Mutating a minibinder against a bacterial DUF4198 protein

The target was a bacterial DUF4198 domain-containing protein, possibly a single domain of it.

Target sequence: MKARLLAALLGAFVAASAHAHHSFAMFDSENQIRLVGKVVEYTWQNPHVYIELEARDPRDPKGKPQYWSIECANPGILNRLGWKFNMIKKNDQITIVVAPLRTKEPGALLKQIKLPDGRVFGNGGPAGPPNISIEDGKKLTGAKL

The binder, a helical protein of 63 residues, started as: MTLEEKFEEFAKRQAERRGIKDADKQAKEFLEKYLPELEKSSSFMYQFLMMMKYYKEQKKKQQ

Predicted structure:
């Protein structure tokens, strides 16, 4: 009983730290990808804004377009970056840079978005910067970290 | 609309997009079955991964 209680306390501490890092650790921030596709849903809500995007996976050039679930920051962070709740509409063609899930499931963390009118926005917060160009997908020269 | 209702709608869309028969029923069954595990996770993407695994299995059963 004492060993299980101690393990539970240690597990709770590690789990709390892991939750902060785990939500980003499941994303492959080193091997970012560029998705070009059609918005199929845009959900402005706490604790995260979500975009559902129909796009081909550039890592599987023979594959069919998939429905991606893209995690964005919360509305407050995004508003401070210039996002608005109505900025994206269903059927918009957008380009995004994302850190994909380390699994093969079509989920990702947003790094950068380019709207149909050409404006570019970041995701902010602990998401971290893009390491590829939203214009052509090439690695950014001098990328830190 | 509540956060739970939005998540159920999301679950239904995911089932529909993957050709799962009876998508509304399957989404409700997923939530009902995994609600305790979902409540332990603060990560939407982890919940999404659990959902995709469940739907992969359901599609096999429907074949």
């Amino acid at each position: 009983m004492k060993a299980r209680l101690l393990a539970a306390l240690l597990g709770a501490f590690v789990a709390a730290s892991a939750h902060a890092h785990h939500s980003f650790a499941m994303f492959d921030s080193e091997n970012q990808i560029r998705l070009v596709g059609k918005v199929v849903e845009y959900t402005w809500q706490n604790p995260h804004v979500y975009i559902e995007l129909e796009a081909r996976d550039p890592r599987d050039p023979k594959g069919k377009p998939q429905y991606w679930s893209i995690e964005c920051a919360n509305p407050g962070i995004l508003n401070r970056l210039g996002w608005k709740f109505n900025m994206i509409k269903k059927n918009d063609q957008i380009t995004i840079v994302v850190a994909p899930l380390r699994t093969k499931e079509p989920g990702a963390l947003l790094k950068q978005i380019k709207l149909p009118d050409g404006r570019v926005f970041g995701n902010g917060g602990p998401a971290g910067p893009p390491n590829i160009s939203i214009e052509d997908g090439k690695k950014l020269t001098g990328a830190k970290l | 609309m509540t956060l739970e209702e939005k998540f159920e709608e999301f679950a239904k869309r995911q089932a529909e997009r993957r050709g799962i028969k009876d998508a509304d029923k399957q989404a409700k069954e997923f939530l009902e079955k995994y609600l305790p595990e979902l409540e332990k996770s603060s990560s939407f993407m982890y919940q999404f991964l659990m959902m995709m695994k469940y739907y992969k299995e359901q599609k096999k059963k429907q074949q």

The site spanned target strands bearing Glu41, Tyr50, Glu52, Glu54, Tyr67 and Ser69, and an adjoining patch including Met26, Phe27, Leu101 and Glu105. Binder helix 1 lay along the strands, while helix 3 reached from Tyr50 into the patch. All structures and outcomes here were computed, and no affinity was measured. Each design was compared with the reference, the best design up to that point, and mutations always refer to the binder.

1. Phe44→Arg, in helix 3, gave a predicted gain and became the reference. Both side chains packed against target Tyr50, but the pose shifted: binder Arg13 traded its salt bridge to target Glu52 for one to Glu41, which binder Arg17 also reached. A positive charge plausibly suited this acidic face, although Arg44 formed no salt bridge here.

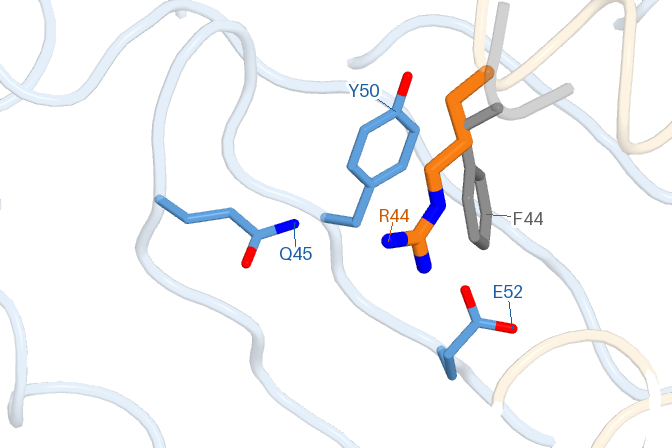
Phe44→Arg near target Gln45, Tyr50 and Glu52, with the old side chain gray, the new one orange and target residues blue. In every panel, a dashed line is a polar contact in that particular model; some don't hold up in repeat predictions, and the text doesn't count them.

2. Arg13→Glu, Arg18→Tyr, Phe48→Trp and Leu49→Met together caused a large predicted loss. No reliable pose emerged. Binder Arg13 had paired with target Glu41, Arg18 had hydrogen-bonded to the target Tyr67 backbone, and Phe48 and Leu49 had covered the loop around target Glu105. Charge reversal near Glu41 may have hurt, but no single mutation could be blamed.

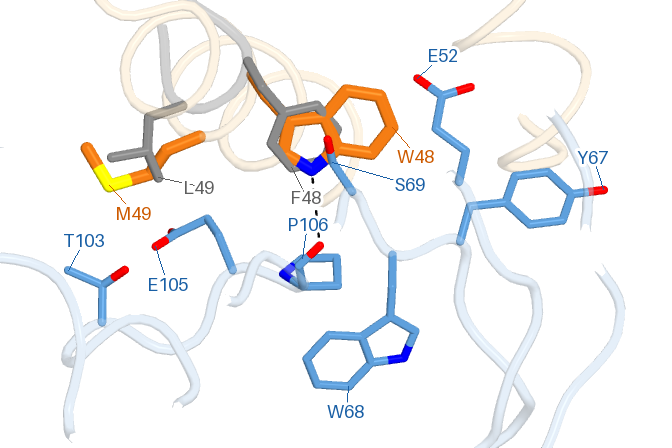
Phe48→Trp and Leu49→Met with target Ser69, Thr103, Glu105 and Pro106.

3. With Arg17→Trp, Lys40→Leu, Arg44→Glu and Lys53→Arg, the modelled interaction became much weaker. The binder could not be placed with confidence. Its Arg17 had bridged target Glu41 and Glu52, whereas Lys40 and Lys53 had made little or no contact. Losing those bridges while adding an acid beside target Tyr50 may have mismatched the negative surface.

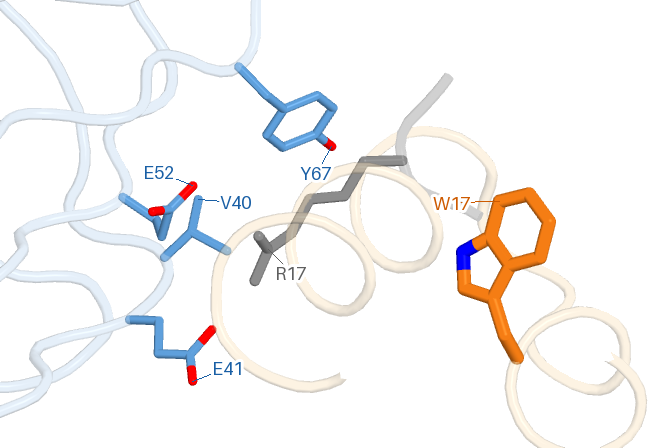
Arg17→Trp, laid onto the earlier pose, with target Val40, Glu41, Glu52 and Tyr67.

4. Arg17→Tyr, Glu32→Lys, Tyr34→Asn and Ser41→Thr strengthened the modelled interaction, and all were carried forward. In a shifted pose, binder Tyr17 gave up the arginine's salt bridges, hydrogen-bonded to target Glu54 and packed against Pro65, Gln66 and Tyr67. Binder Phe10 gained packing on target Glu52 and Tyr67. The other mutated positions made no steady contact, leaving Tyr17 a likely but unisolated contributor.

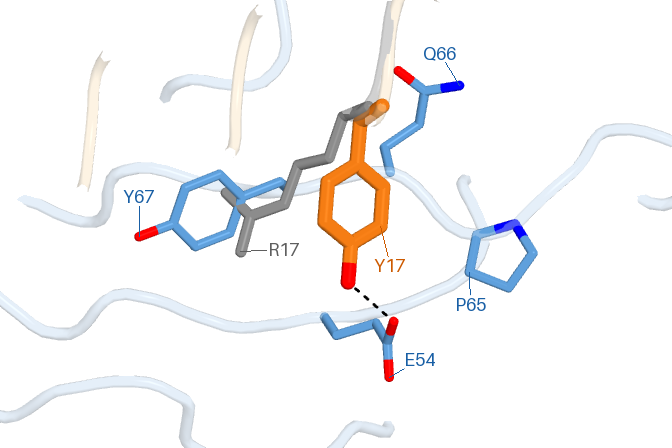
Arg17→Tyr, with the old binder laid onto the new pose, beside target Glu54, Pro65, Gln66 and Tyr67.

5. Gln14→Glu and Tyr17→Phe, both in helix 1, brought a large predicted loss. Binder Gln14 had hydrogen-bonded to the target Tyr67 backbone, whereas the glutamate sat near the like charge of target Glu52. Phe17 packed on target Val40 and Tyr67 but had no hydroxyl to offer Glu54. Either mutation could have been responsible.

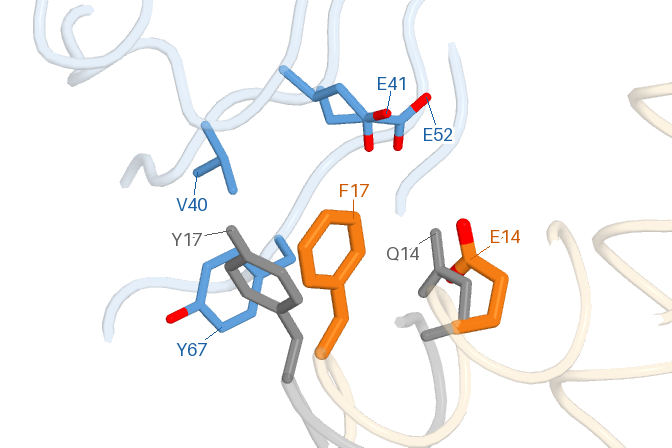
Tyr17→Phe and Gln14→Glu, with the old binder laid onto the new pose, beside target Val40, Glu41, Glu52 and Tyr67.

6. Arg44→Ile, Met45→His, Tyr46→Leu and Leu49→Tyr greatly weakened the modelled interaction. No dependable pose remained. In the reference, binder Arg44 had formed a salt bridge with target Glu52, Met45 had nestled among target Met26, Phe27 and Leu101, and Tyr46 had touched target His22 and Met26. A polar histidine may have suited that greasy patch poorly, though its effect was not separable.

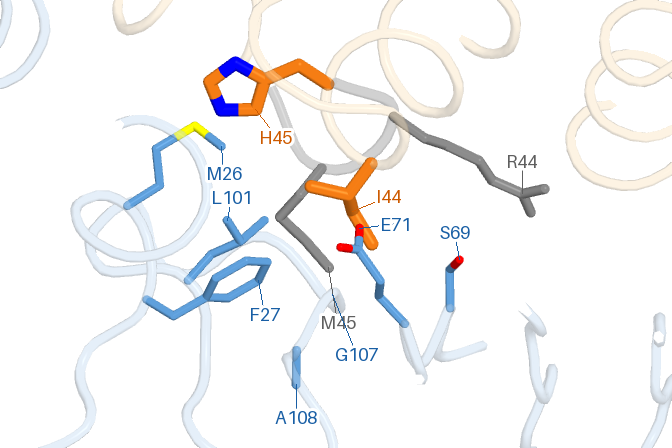
Met45→His and Arg44→Ile with target Met26, Phe27, Ser69 and Leu101.

7. Met45→Ile alone produced a large predicted loss. Isoleucine still touched target Met26, Phe27 and Leu101, but lost Ser69, Gly107 and the backbone hydrogen bond to Tyr50. Hydrophobicity was apparently not enough: the site seemed to need methionine's long, flexible, unbranched shape.

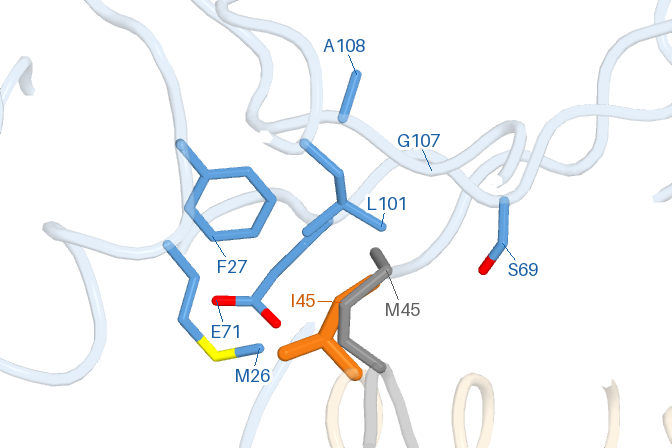
Met45→Ile with target Met26, Phe27, Ser69, Leu101 and Gly107.

8. Lys6→His with Tyr46→Gly made the modelled interaction weaker. Binder position 6 only grazed the target either way, while glycine removed the packing on target His22 and Met26. The pose moved, and binder Tyr17 lost its hydrogen bond to target Glu54. Glycine may also have loosened helix 3.

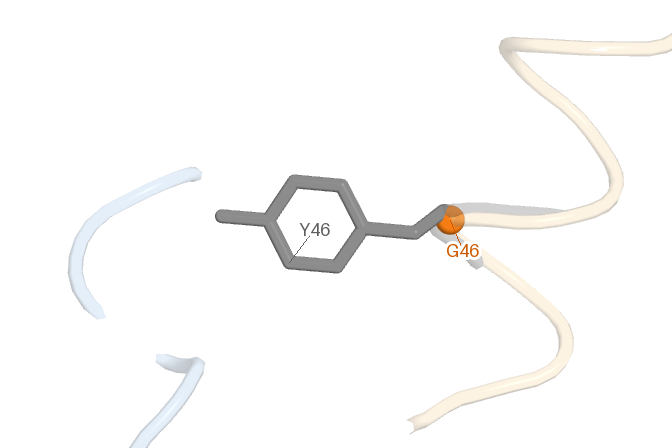
Tyr46→Gly, with the old binder laid onto the new pose and no target residue close enough to draw.

9. A predicted loss followed Leu3→Ala and Arg44→Asn. Alanine no longer reached target Gln45, and asparagine kept the contact with target Tyr50 but not the salt bridge to Glu52. Both shortened side chains gave something up, so the cost could not be assigned to either.

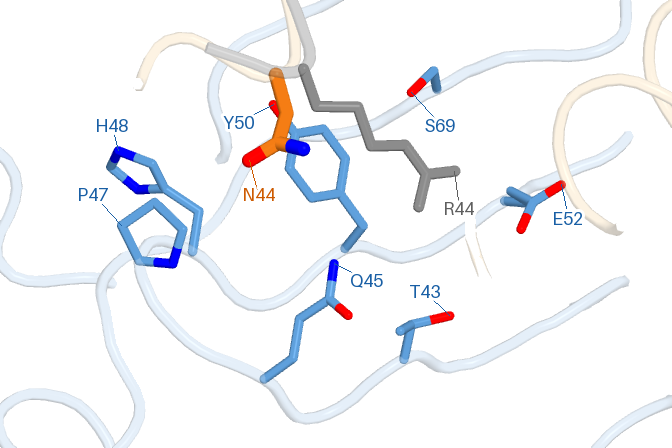
Arg44→Asn with target Gln45, Tyr50, Glu52 and Ser69.

10. Phe10→Arg, Asn34→Phe, Arg44→Phe and Leu49→Tyr left the modelled interaction far weaker. The binder had no trustworthy placement. Its Phe10 had rested on target Glu52, Tyr67 and Ser69, and Arg44 had paired with Glu52, while Asn34 and Leu49 had offered little contact. Disturbing both helices at once may have been too much.

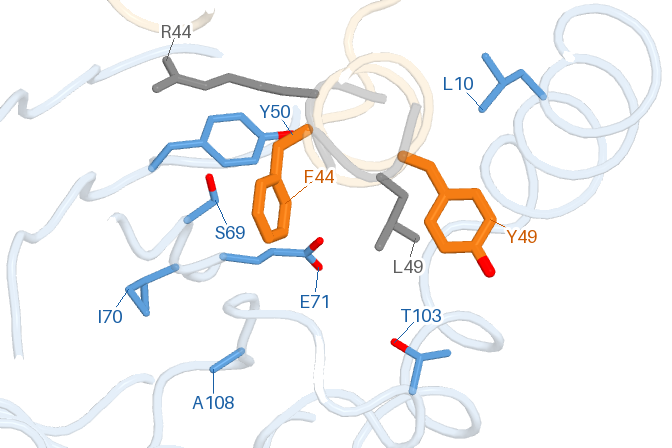
Arg44→Phe and Leu49→Tyr with target Tyr50, Ser69, Glu71 and Thr103.

11. Arg13→Gly, in helix 1, led to a large predicted loss. The arginine had packed against target Val40 and Tyr67, whereas glycine made no steady contact and the pose shifted. Lost packing, lost positive charge and a floppier helix were all possible causes.

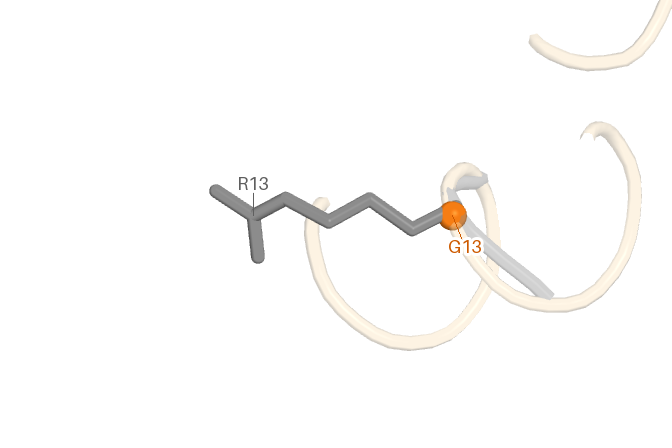
Arg13→Gly, with the old binder laid onto the new pose and no target residue close enough to draw.

12. Arg44→Phe on its own weakened the modelled interaction. Phenylalanine packed on target Tyr50 but could not form the salt bridge to Glu52. This reversal agreed with design 1, suggesting that the position benefited from positive charge as well as packing.

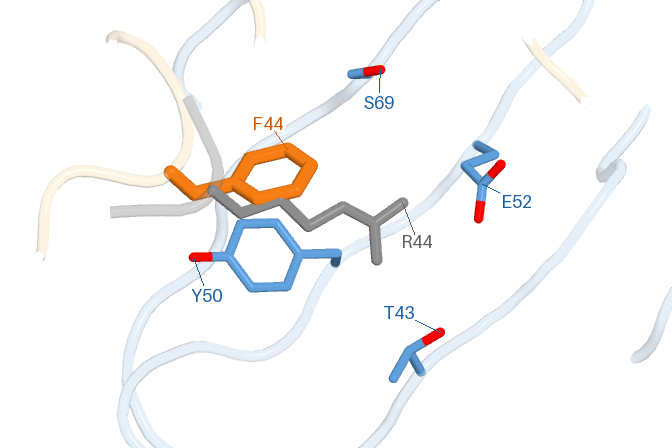
Arg44→Phe with target Thr43, Tyr50, Glu52 and Ser69.

13. Ser42→Thr and Met52→Ala yielded a predicted gain, and the pair entered the reference. Binder loop position 42 stayed out of steady contact. Ala52 still packed on target Glu105, and binder Lys56 gained a salt bridge to that residue. The smaller side chain may have made room, although the same bridge had appeared in designs 5 and 11 and was evidently not sufficient by itself.

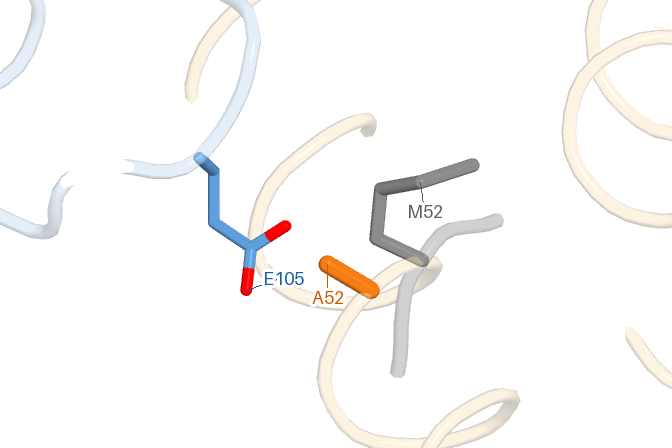
Met52→Ala beside target Glu105.

14. Tyr46→Gly, this time alone, made the modelled interaction much weaker. Neither residue had steady target contact in this background, yet the pose shifted and binder Phe10 lost its packing on target Glu52 and Ser69. Together with design 8, this suggested that Tyr46 helped hold helix 3 in shape.

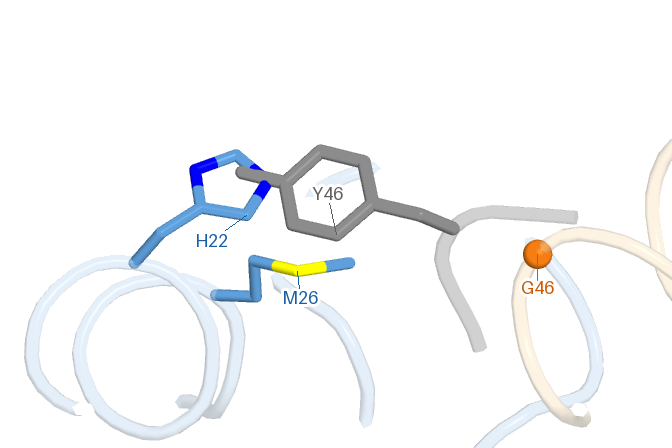
Tyr46→Gly near target His22 and Met26.

15. Ile20→Glu, in the loop after helix 1, caused a large predicted loss. Neither side chain steadily touched the target, and the contacts did not explain the result. The glutamate may have disturbed the binder's own packing or added unfavorable negative charge.

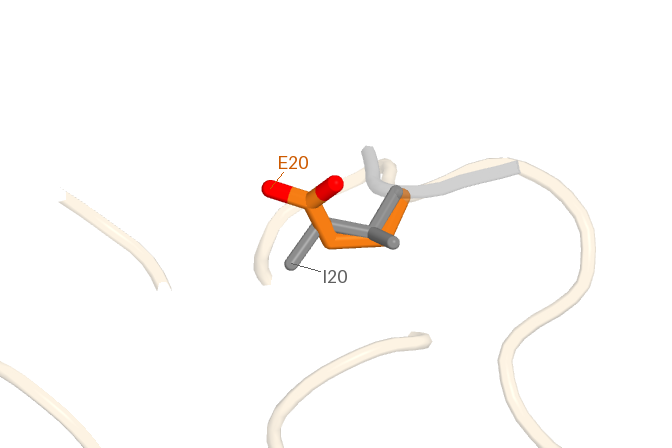
Ile20→Glu, with no target residue close enough to draw.

16. For Glu16→Lys with Met51→Phe, the predicted loss was large. Neither position made steady target contact, but the pose shifted, and binder Gln14 and Tyr17 lost their hydrogen bonds to target Tyr67 and Glu54. The effect was presumably indirect, and added positive charge was no guarantee of improvement.

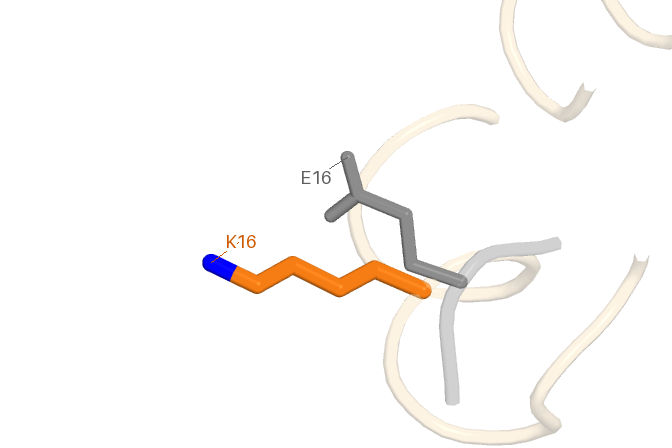
Glu16→Lys, with the old binder laid onto the new pose and no target residue close enough to draw.

Design 13 was the best overall, with a confidently modelled interface and a large predicted gain over the start. It carried Arg17→Tyr, Glu32→Lys, Tyr34→Asn, Ser41→Thr, Ser42→Thr, Phe44→Arg and Met52→Ala.

Its sequence was: MTLEEKFEEFAKRQAEYRGIKDADKQAKEFLKKNLPELEKTTSRMYQFLMMAKYYKEQKKKQQ

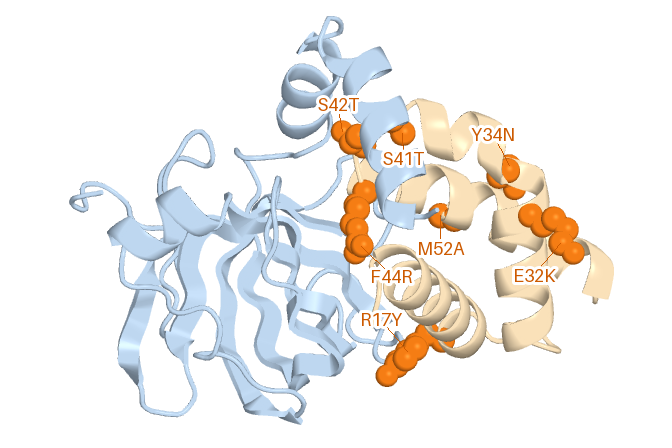
The final complex, with the target pale blue, the binder pale orange and side chains differing from the start as orange spheres.

On helix 3, the predictions favored methionine at binder position 45, reaching among target Met26, Phe27, Leu101 and Gly107, and arginine at 44, against target Tyr50, even though its bridge to Glu52 was absent from the final model. Binder Phe48 and Leu49 supplied hydrophobic cover for the target loop from Leu101 to Pro106, where Glu105 met binder Ala52 and paired with Arg18 and Lys56. On helix 1, they favored a long Arg13 against target Val40 and Tyr67 and, on evidence from combined mutations only, an aromatic Phe10, a neutral Gln14 bonding to the target Tyr67 backbone, and a Tyr17 hydroxyl for target Glu54.

The predictions disfavored branched isoleucine at binder position 45, glycine at 13 or 46 and, less certainly, new acids facing the target's glutamates. They also favored keeping binder Ile20 and Tyr46, which mattered even without steady target contact.